# Fitting a nanobody around a phenylalanine on ribosomal protein bL21

A phenylalanine projects from a strand of the target, with two alanines just before it and an arginine just after. The target is the large ribosomal subunit protein bL21 from Planctomycetota, and the binder is a 118-residue nanobody. All structures and outcomes here are computed rather than measured, so read each binding effect as a prediction.

Target sequence: MYAIIKDRGKQYKVRAGERHLIDLKANAQIGETVEFHDILVYSDEGGNAAFRAADNKNAKVIAEIEGMKKTAKSMTIKFRRRKESMTRKGHREKYTQIKIKEILLG

Starting nanobody: QVQLVESGGGLVQAGGSLRLSCAASGFTDRIKNMAWFRRAPGKEREFVAAIVLSDGDEFYTDSVKGRFTISRDHAKNTVSLQMNSLRPEDTAVYYCATNLRGERKTYWGQGTRVTVSA

A model of the two together, with the target as the first chain:
Amino acid sequence: MYAIIKDRGKQYKVRAGERHLIDLKANAQIGETVEFHDILVYSDEGGNAAFRAADNKNAKVIAEIEGMKKTAKSMTIKFRRRKESMTRKGHREKYTQIKIKEILLG
Amino acid sequence: QVQLVESGGGLVQAGGSLRLSCAASGFTDRIKNMAWFRRAPGKEREFVAAIVLSDGDEFYTDSVKGRFTISRDHAKNTVSLQMNSLRPEDTAVYYCATNLRGERKTYWGQGTRVTVSA
């Protein structure tokens, strides 16, 4: 079983027990529970699927915050000449790491 | 019983286009949404695109966004998937799916095969 959640404009395909990097969440504390209610799709093991929860307002994905993580340095090859004389010094995108605890269908 | 029939699959070279169609019959006044899923060899069935019939909202998985367009012909209870800029990784059997009002069950079509050659 998996769900596709939408969080702050990005989609994540998630399963219980997986770790994911989501956009940095201000004031997130390790061990904090977060809930995702914007579920675009879920698909179960029986071949059933639902799209934008027309009758599953109770559906949610529960995750636990595990911390912040930085990626490797970002390299922007095609736009260096016009926009970014300084990005060669290595911007590292920061993310919130979460662990998916449950996918609840209501 | 609602029945779904897909058509429009075939062989196409990378960069090409195909248009899939899915015609629904039976209990069509209860249809809430129509969607496309695909299954590549050895993989699970994955979501591609959906349209919610009450408001026309369209949803796409990120890998096809900007290349595929779902649309509805409300006069015929038909949805189409216009697939542009096809890539070899789009090769799969494409299934039409729907949910009916008052049911959690998903109804599936038989699938139509799309092969994208390099």

Numbering runs sequentially along each chain, without an antibody scheme. Residues belong to the binder unless marked as the target's.

At the start, target Phe51 is surrounded by Asn33 and Ala35 from the first binding loop (CDR1), Ala50 from CDR2, Asn99 from CDR3, and the framework's Phe37 and Phe47. Each candidate mutates the working design, meaning the best so far, and is compared with it.

## Candidate 1

With F59I, N99Y, E103D and R104L in place, the nanobody is predicted to bind worse. In CDR2, Ile59 keeps target Leu40 but trades target Arg52 for Val41. Tyr99 lies against target Ala50 and Phe51, giving up asparagine's hydrogen bond to the target Ala49 backbone. Neither Asp103 nor Leu104 in CDR3 finds a lasting partner. The lost contacts may outweigh the new ones, and the starting design stays.

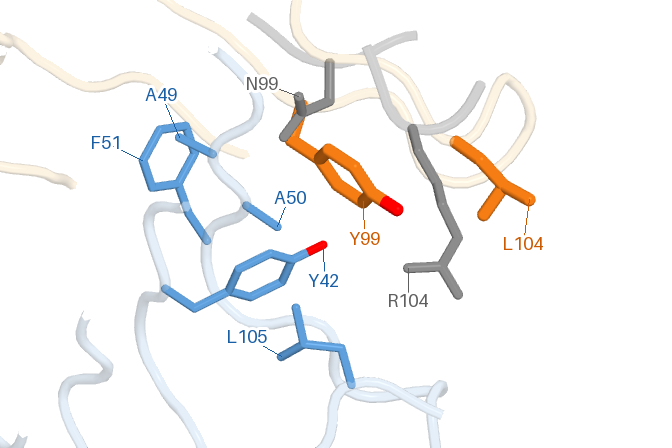
N99Y and R104L, with old side chains gray, new ones orange, and target Tyr42, Ala49, Ala50, Phe51 and Leu105 blue. Throughout, dashed lines are the polar contacts of just the one model drawn; only those that persist from model to model count as bonds in the text.

## Candidate 2

Predicted binding after N33D, A35I, R104L and T106L is better than that of the working design. Asp33 stays against target Phe51 and adds a salt bridge to target Arg52, which neutral asparagine cannot make. Ile35 offers the same ring more hydrophobic surface than alanine.

In CDR3, Leu104 rests on target Asn56, where arginine only grazed target Asn48 and Leu105. Leu106 exchanges threonine's hydrogen bonds with target Asn48 and Ala49 for nonpolar contact with target Ala49 and Ala50. The credit cannot be divided, and all four mutations carry forward.

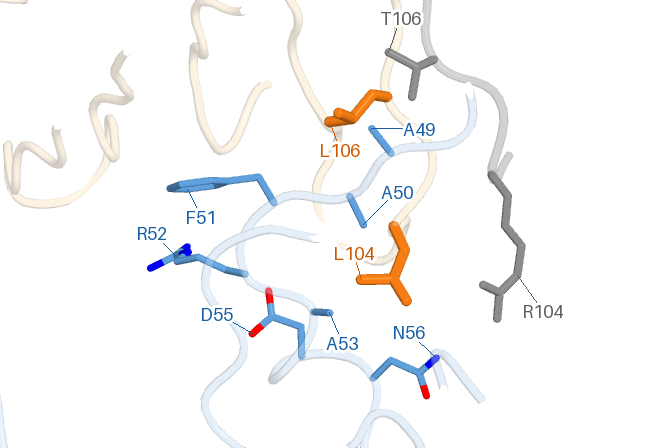
T106L and R104L beside target Ala49, Ala50, Phe51 and Asn56.

## Candidate 3

The calculations indicate that V52Y, F59M, L104H and L106K strongly disfavor complex formation. The replaced residues all supply packing: CDR2's Val52 on target Arg52, Phe59 on target Leu40 and Phe51, and the leucines on target Asn56, Ala49 and Ala50. Lysine's charge may suit those alanines poorly, but the model yields no reliable arrangement to inspect. The working design stands.

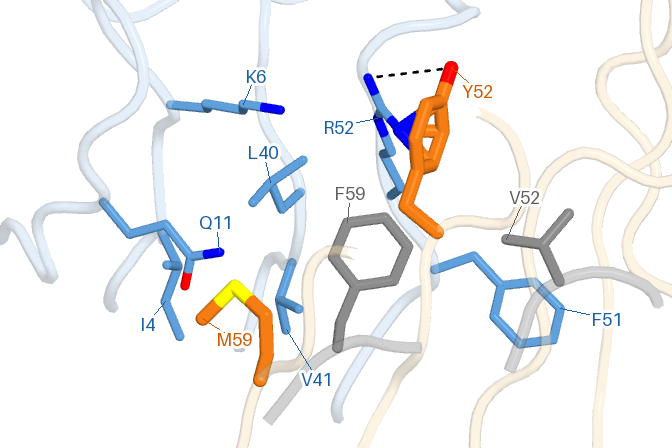
F59M and V52Y with target Leu40, Val41, Phe51 and Arg52.

## Candidate 4

The variant with K32H and V52D behaves in the model as roughly equivalent to the working design. Asp52 turns valine's contact with target Arg52 into a salt bridge. In CDR1, His32 loses lysine's bridge to target Asp55 and only brushes target Arg52. One charge pair may simply offset the other. Neither mutation is kept.

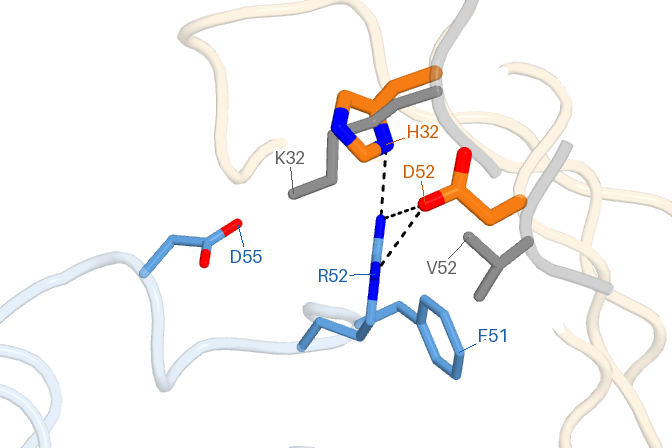
V52D and K32H near target Phe51, Arg52 and Asp55.

## Candidate 5

The I35A, V52S, L104Y and L106T variant is one to drop, with weaker predicted binding. Ser52 hydrogen-bonds to target Arg52, Tyr104 leaves target Asn56 for Tyr42, Asp44, Asn48 and Ala49, and Thr106 recovers its original hydrogen bonds. However, Ala35 offers target Phe51 less bulk, and Lys32 loses its salt bridge. The added polar contacts apparently fail to repay these losses, perhaps because polar groups must shed water to pair.

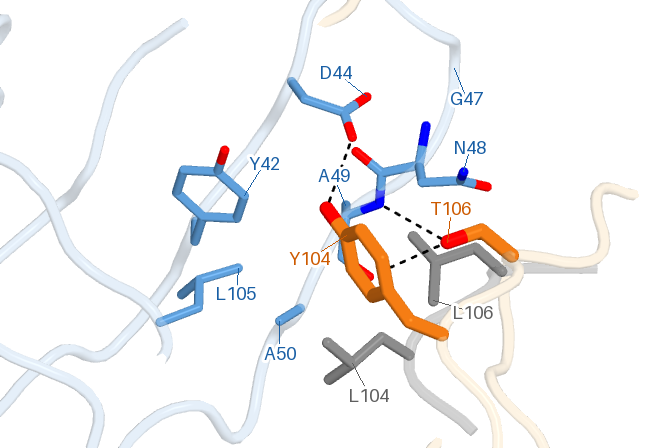
L104Y and L106T near target Tyr42, Asp44, Asn48 and Ala49, with the old binder laid onto the new pose.

## Candidate 6

For L104N and L106W, the call is that predicted binding is down. Asn104 loses leucine's hold on target Asn56. Trp106 covers target Ala49, Ala50 and Phe51 and hydrogen-bonds to the target backbone, which looks attractive. The cost could lie in the lost contact or in accommodating so large a ring. Both leucines stay.

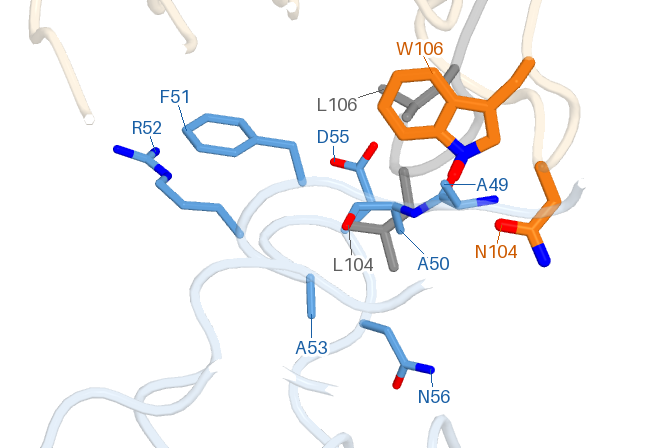
L106W and L104N beside target Ala49, Ala50, Phe51 and Asn56.

## Candidate 7

With D33T, F59V, N99Q and L106D in place, the nanobody is expected to bind far worse. Its placement is too uncertain to assign new contacts. Asn99 was only skimming target Phe51, so likelier causes are removing the charge facing target Arg52, shrinking the ring over target Leu40, and putting a carboxylate beside the target's alanines. Nothing carries forward.

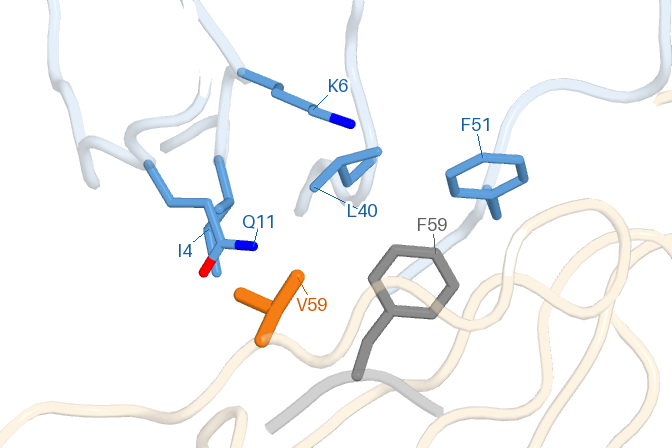
F59V among target Ile4, Lys6, Gln11, Leu40 and Phe51.

## Candidate 8

Computed binding after I35A, V52S, L104G and L106T is worse than that of the working design. The binder shifts: Ser52 lets go of target Arg52, and Gly104 leaves target Asn56, scarcely reaching target Asn48. Thr106 regains its hydrogen bonds and Ala35 still meets target Phe51, but Phe47 loses that ring. Smaller side chains may leave the interface underfilled, and the candidate is set aside.

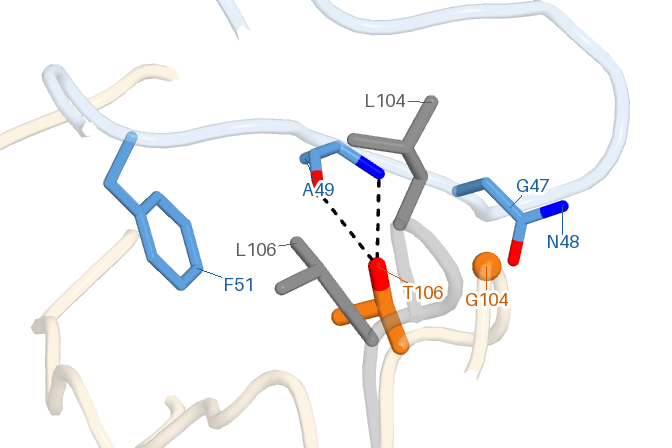
L106T and L104G near target Gly47, Asn48, Ala49 and Phe51, with the old binder overlaid on the new pose.

## Candidate 9

The calculations indicate that I35A and L106N strongly disfavor the complex. Ala35 retains contact with target Phe51 through a smaller side chain. Asn106 touches target Ala49 but loses target Ala50. Candidates 5 and 8 also carry I35A and suffer less, possibly because their Thr106 makes hydrogen bonds that Asn106 lacks, although they differ elsewhere too. Ile35 and Leu106 remain.

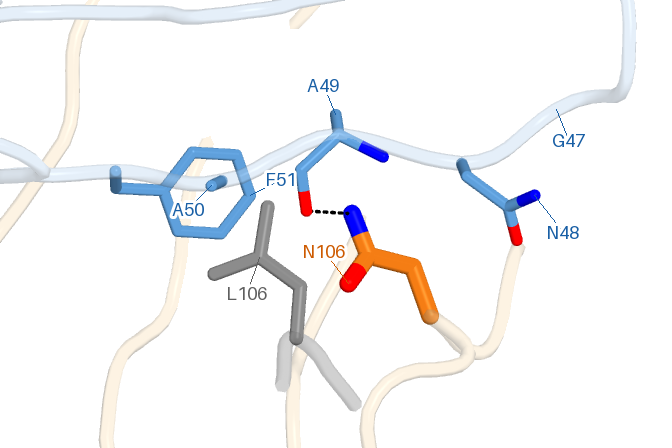
L106N alongside target residues Gly47 through Phe51.

## Candidate 10

The variant with I31F and D55E behaves as an improved binder in the model. Neither position 31 in CDR1 nor position 55 in CDR2 holds a lasting target contact, before or after. The contact gained is elsewhere, a hydrogen bond from Asn99 to the backbone of target Phe51. An indirect effect on loop shape is possible, but the contacts do not establish a cause. Both mutations join the working design.

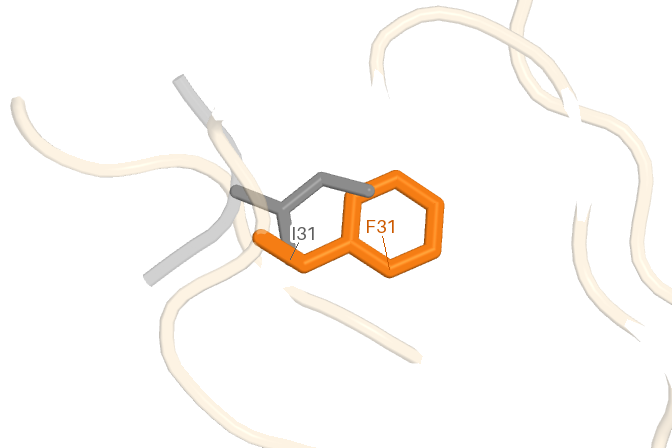
I31F, with no target residue close enough to be drawn.

## Candidate 11

The V52D and L106W variant is a clear drop, predicted to bind far worse. It replaces the valine against target Arg52 and the leucine against target Ala49 and Ala50, and no dependable complex emerges. Each mutation makes plausible contacts in another setting, in candidates 4 and 6 respectively, so those contacts do not explain a loss this large.

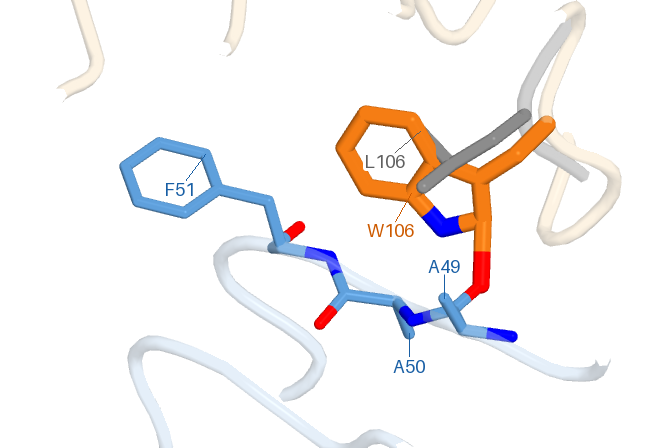
L106W beside target Ala49, Ala50 and Phe51.

## Candidate 12

For V52Q and R101K, the call is that predicted binding is up. Gln52 lies against target Arg52 as valine did, and its longer, polar side chain may suit that charged neighbor better. Lys32 gains a hydrogen bond to the arginine's backbone, while Phe59 picks up the same arginine and leaves target Lys6. Position 101 in CDR3 has no stable contact either way, though it could act indirectly. Both mutations are kept.

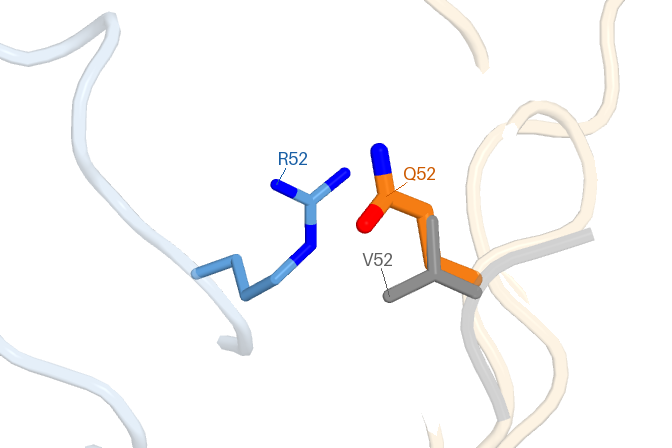
V52Q next to target Arg52.

## Candidate 13

With D33S and A50R in place, the nanobody is predicted to bind far worse. Serine cannot maintain the Asp33 salt bridge to target Arg52. Arginine puts a long, positive side chain where the binder's small Ala50 meets target Phe51, plausibly crowding the ring. The model cannot place this variant with confidence, so both explanations are inferences. The working design is unchanged.

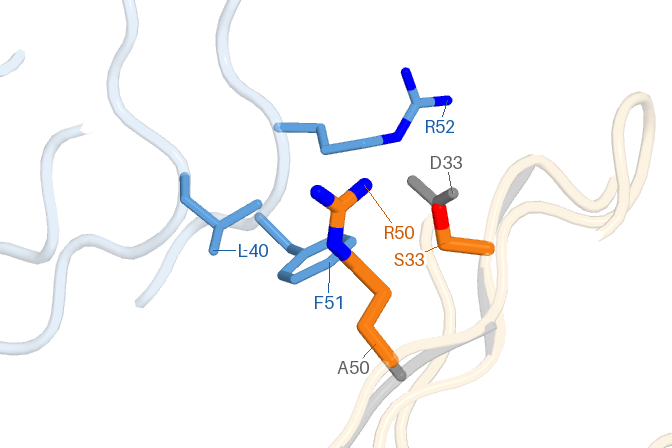
A50R and D33S near target Leu40, Phe51 and Arg52, with the variant laid onto the earlier design's pose.

## Candidate 14

Expected binding after D33K and Q52Y is far worse than that of the working design. Both original residues contact target Arg52. Lysine would turn attraction into repulsion there, and tyrosine adds a rigid ring nearby, although no trustworthy structure shows their new contacts. Asp33 and Gln52 stay.

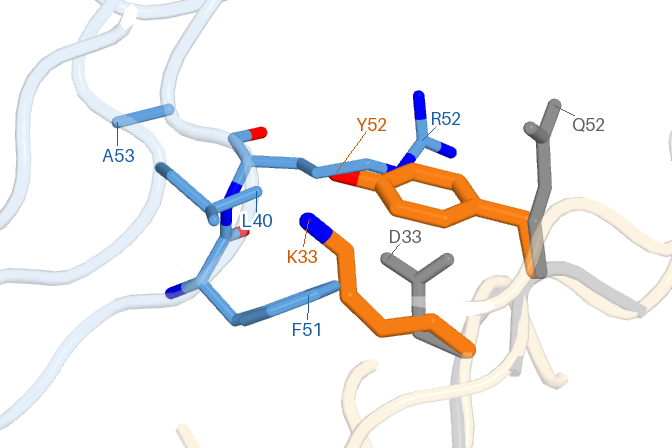
D33K and Q52Y near target Leu40, Phe51, Arg52 and Ala53, with the variant overlaid on the earlier pose.

## Candidate 15

The calculations indicate that N99D and L104I disfavor complex formation. Asp99 loses the hydrogen bond to the target Phe51 backbone, perhaps because aspartate lacks asparagine's donor group. Ile104 only skims target Ala49, Ala50 and Asn56, whereas leucine sits against that asparagine. Even swaps that preserve size can loosen contacts, and neither is adopted.

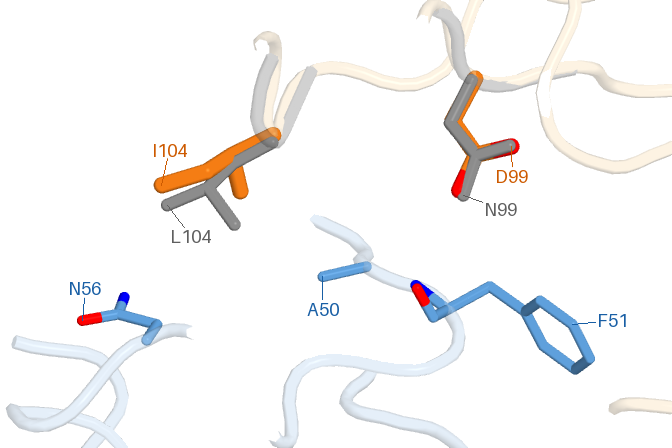
L104I and N99D beside target Ala50, Phe51 and Asn56.

## Candidate 16

The variant with D33E and L106T behaves as a severely compromised binder in the model. Glu33 keeps the negative charge but loses the salt bridge to target Arg52. It instead hydrogen-bonds to the target Phe51 backbone and approaches the like-charged target Asp55, suggesting that reach matters as well as charge.

Thr106 exchanges leucine's packing for a hydrogen bond to the target Ala49 backbone. Asn99 also moves its bond there, and Phe59 loses target Arg52. Both mutations are discarded.

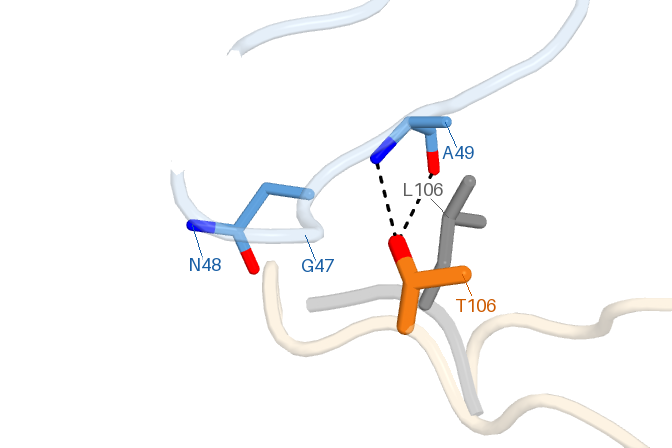
L106T near target Gly47, Asn48 and Ala49, with the old binder laid onto the new pose.

## Candidate 17

The F59A and N99F variant is one to discard, with far weaker predicted binding. Alanine removes the ring spanning target Leu40, Phe51 and Arg52, while phenylalanine's side chain cannot reproduce the Asn99 hydrogen bond. A gap in one place and crowding in another could be responsible, but the binding arrangement is unresolved.

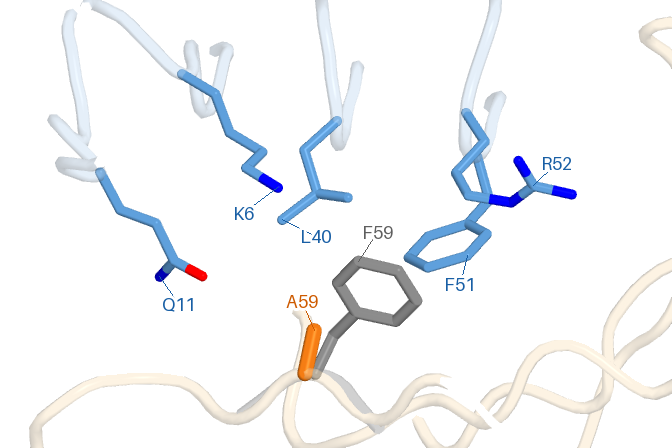
F59A near target Lys6, Gln11, Leu40, Phe51 and Arg52, with the variant placed on the earlier pose.

## Candidate 18

For I35A and L104R, the call is that predicted binding is sharply down. Both restore starting residues, reducing the bulk against target Phe51 and replacing the leucine on target Asn56 with a flexible, charged side chain. Lost packing is a reasonable guess, though the model settles on no convincing complex. Neither reversion is kept.

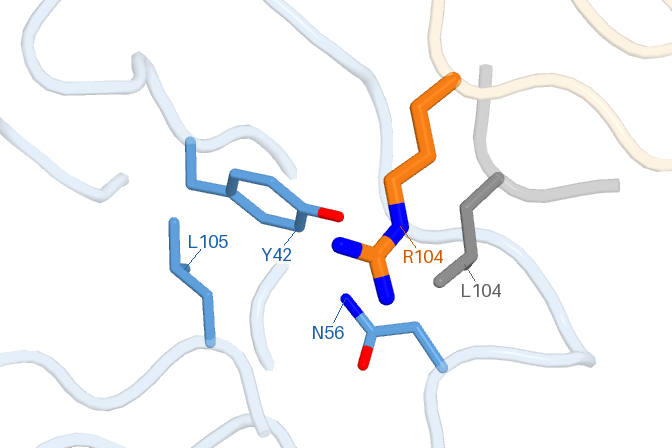
L104R with target Tyr42, Asn56 and Leu105.

## Candidate 19

With I35L and F59N in place, the nanobody is expected to bind far worse. Leucine moves the side-chain branch beside target Phe51, and asparagine puts a small polar group where phenylalanine covered target Leu40, Phe51 and Arg52. Either could disturb the hydrophobic fit, but the new contacts cannot be read reliably. The working design stands.

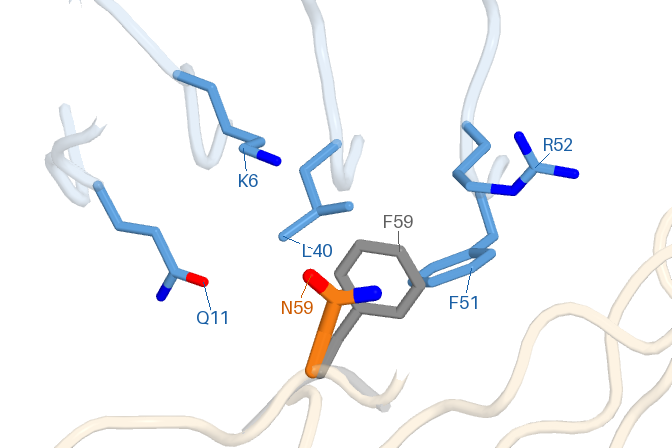
F59N near target Leu40, Phe51 and Arg52, with the variant laid onto the earlier pose.

## What this target wants

The best design is candidate 12, which carries I31F, N33D, A35I, V52Q, D55E, R101K, R104L and T106L. It is predicted to bind far better than the start, with a confidently modeled interface.

Final nanobody: QVQLVESGGGLVQAGGSLRLSCAASGFTDRFKDMIWFRRAPGKEREFVAAIQLSEGDEFYTDSVKGRFTISRDHAKNTVSLQMNSLRPEDTAVYYCATNLKGELKLYWGQGTRVTVSA

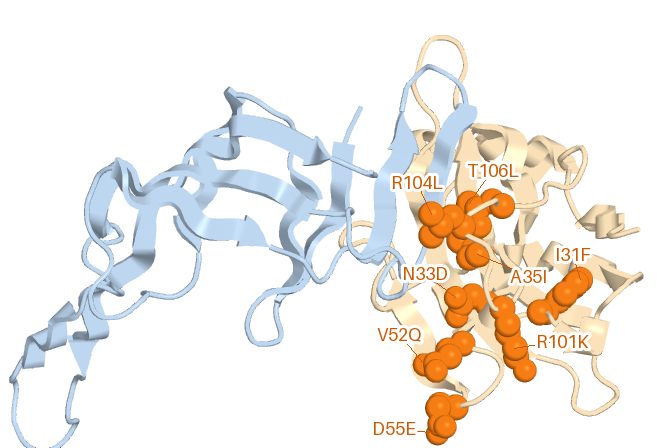
The whole final complex, with the target pale blue, the binder pale orange, and side chains that differ from the start as orange spheres.

The predictions favor a hydrophobic enclosure for target Phe51, made of branched Ile35, small Ala50 and aromatic Phe47 and Phe59. Beside it, they favor short, acidic Asp33 and neutral, polar Gln52 against target Arg52. In CDR3, the preferred set is Asn99 bonding to the target backbone, Leu104 on target Asn56, and Leu106 on target Ala49 and Ala50. The framework extends this surface, with Phe37 on target Val41, Glu44 paired with target Arg15, and Trp108 on target Ala49. Phe31 and Glu55 are favored as a pair without steady contacts of their own.

The predictions argue against removing, reversing or lengthening the acid at 33, shrinking 35, putting a bulky charge at 50, losing the ring at 59, replacing Asn99, or making 106 polar, charged or very large. Because every candidate combines mutations, these preferences are inferences. Together they favor preserving the close nonpolar fit around the target's phenylalanine and the salt bridge beside it, even when an alternative offers more hydrogen bonds.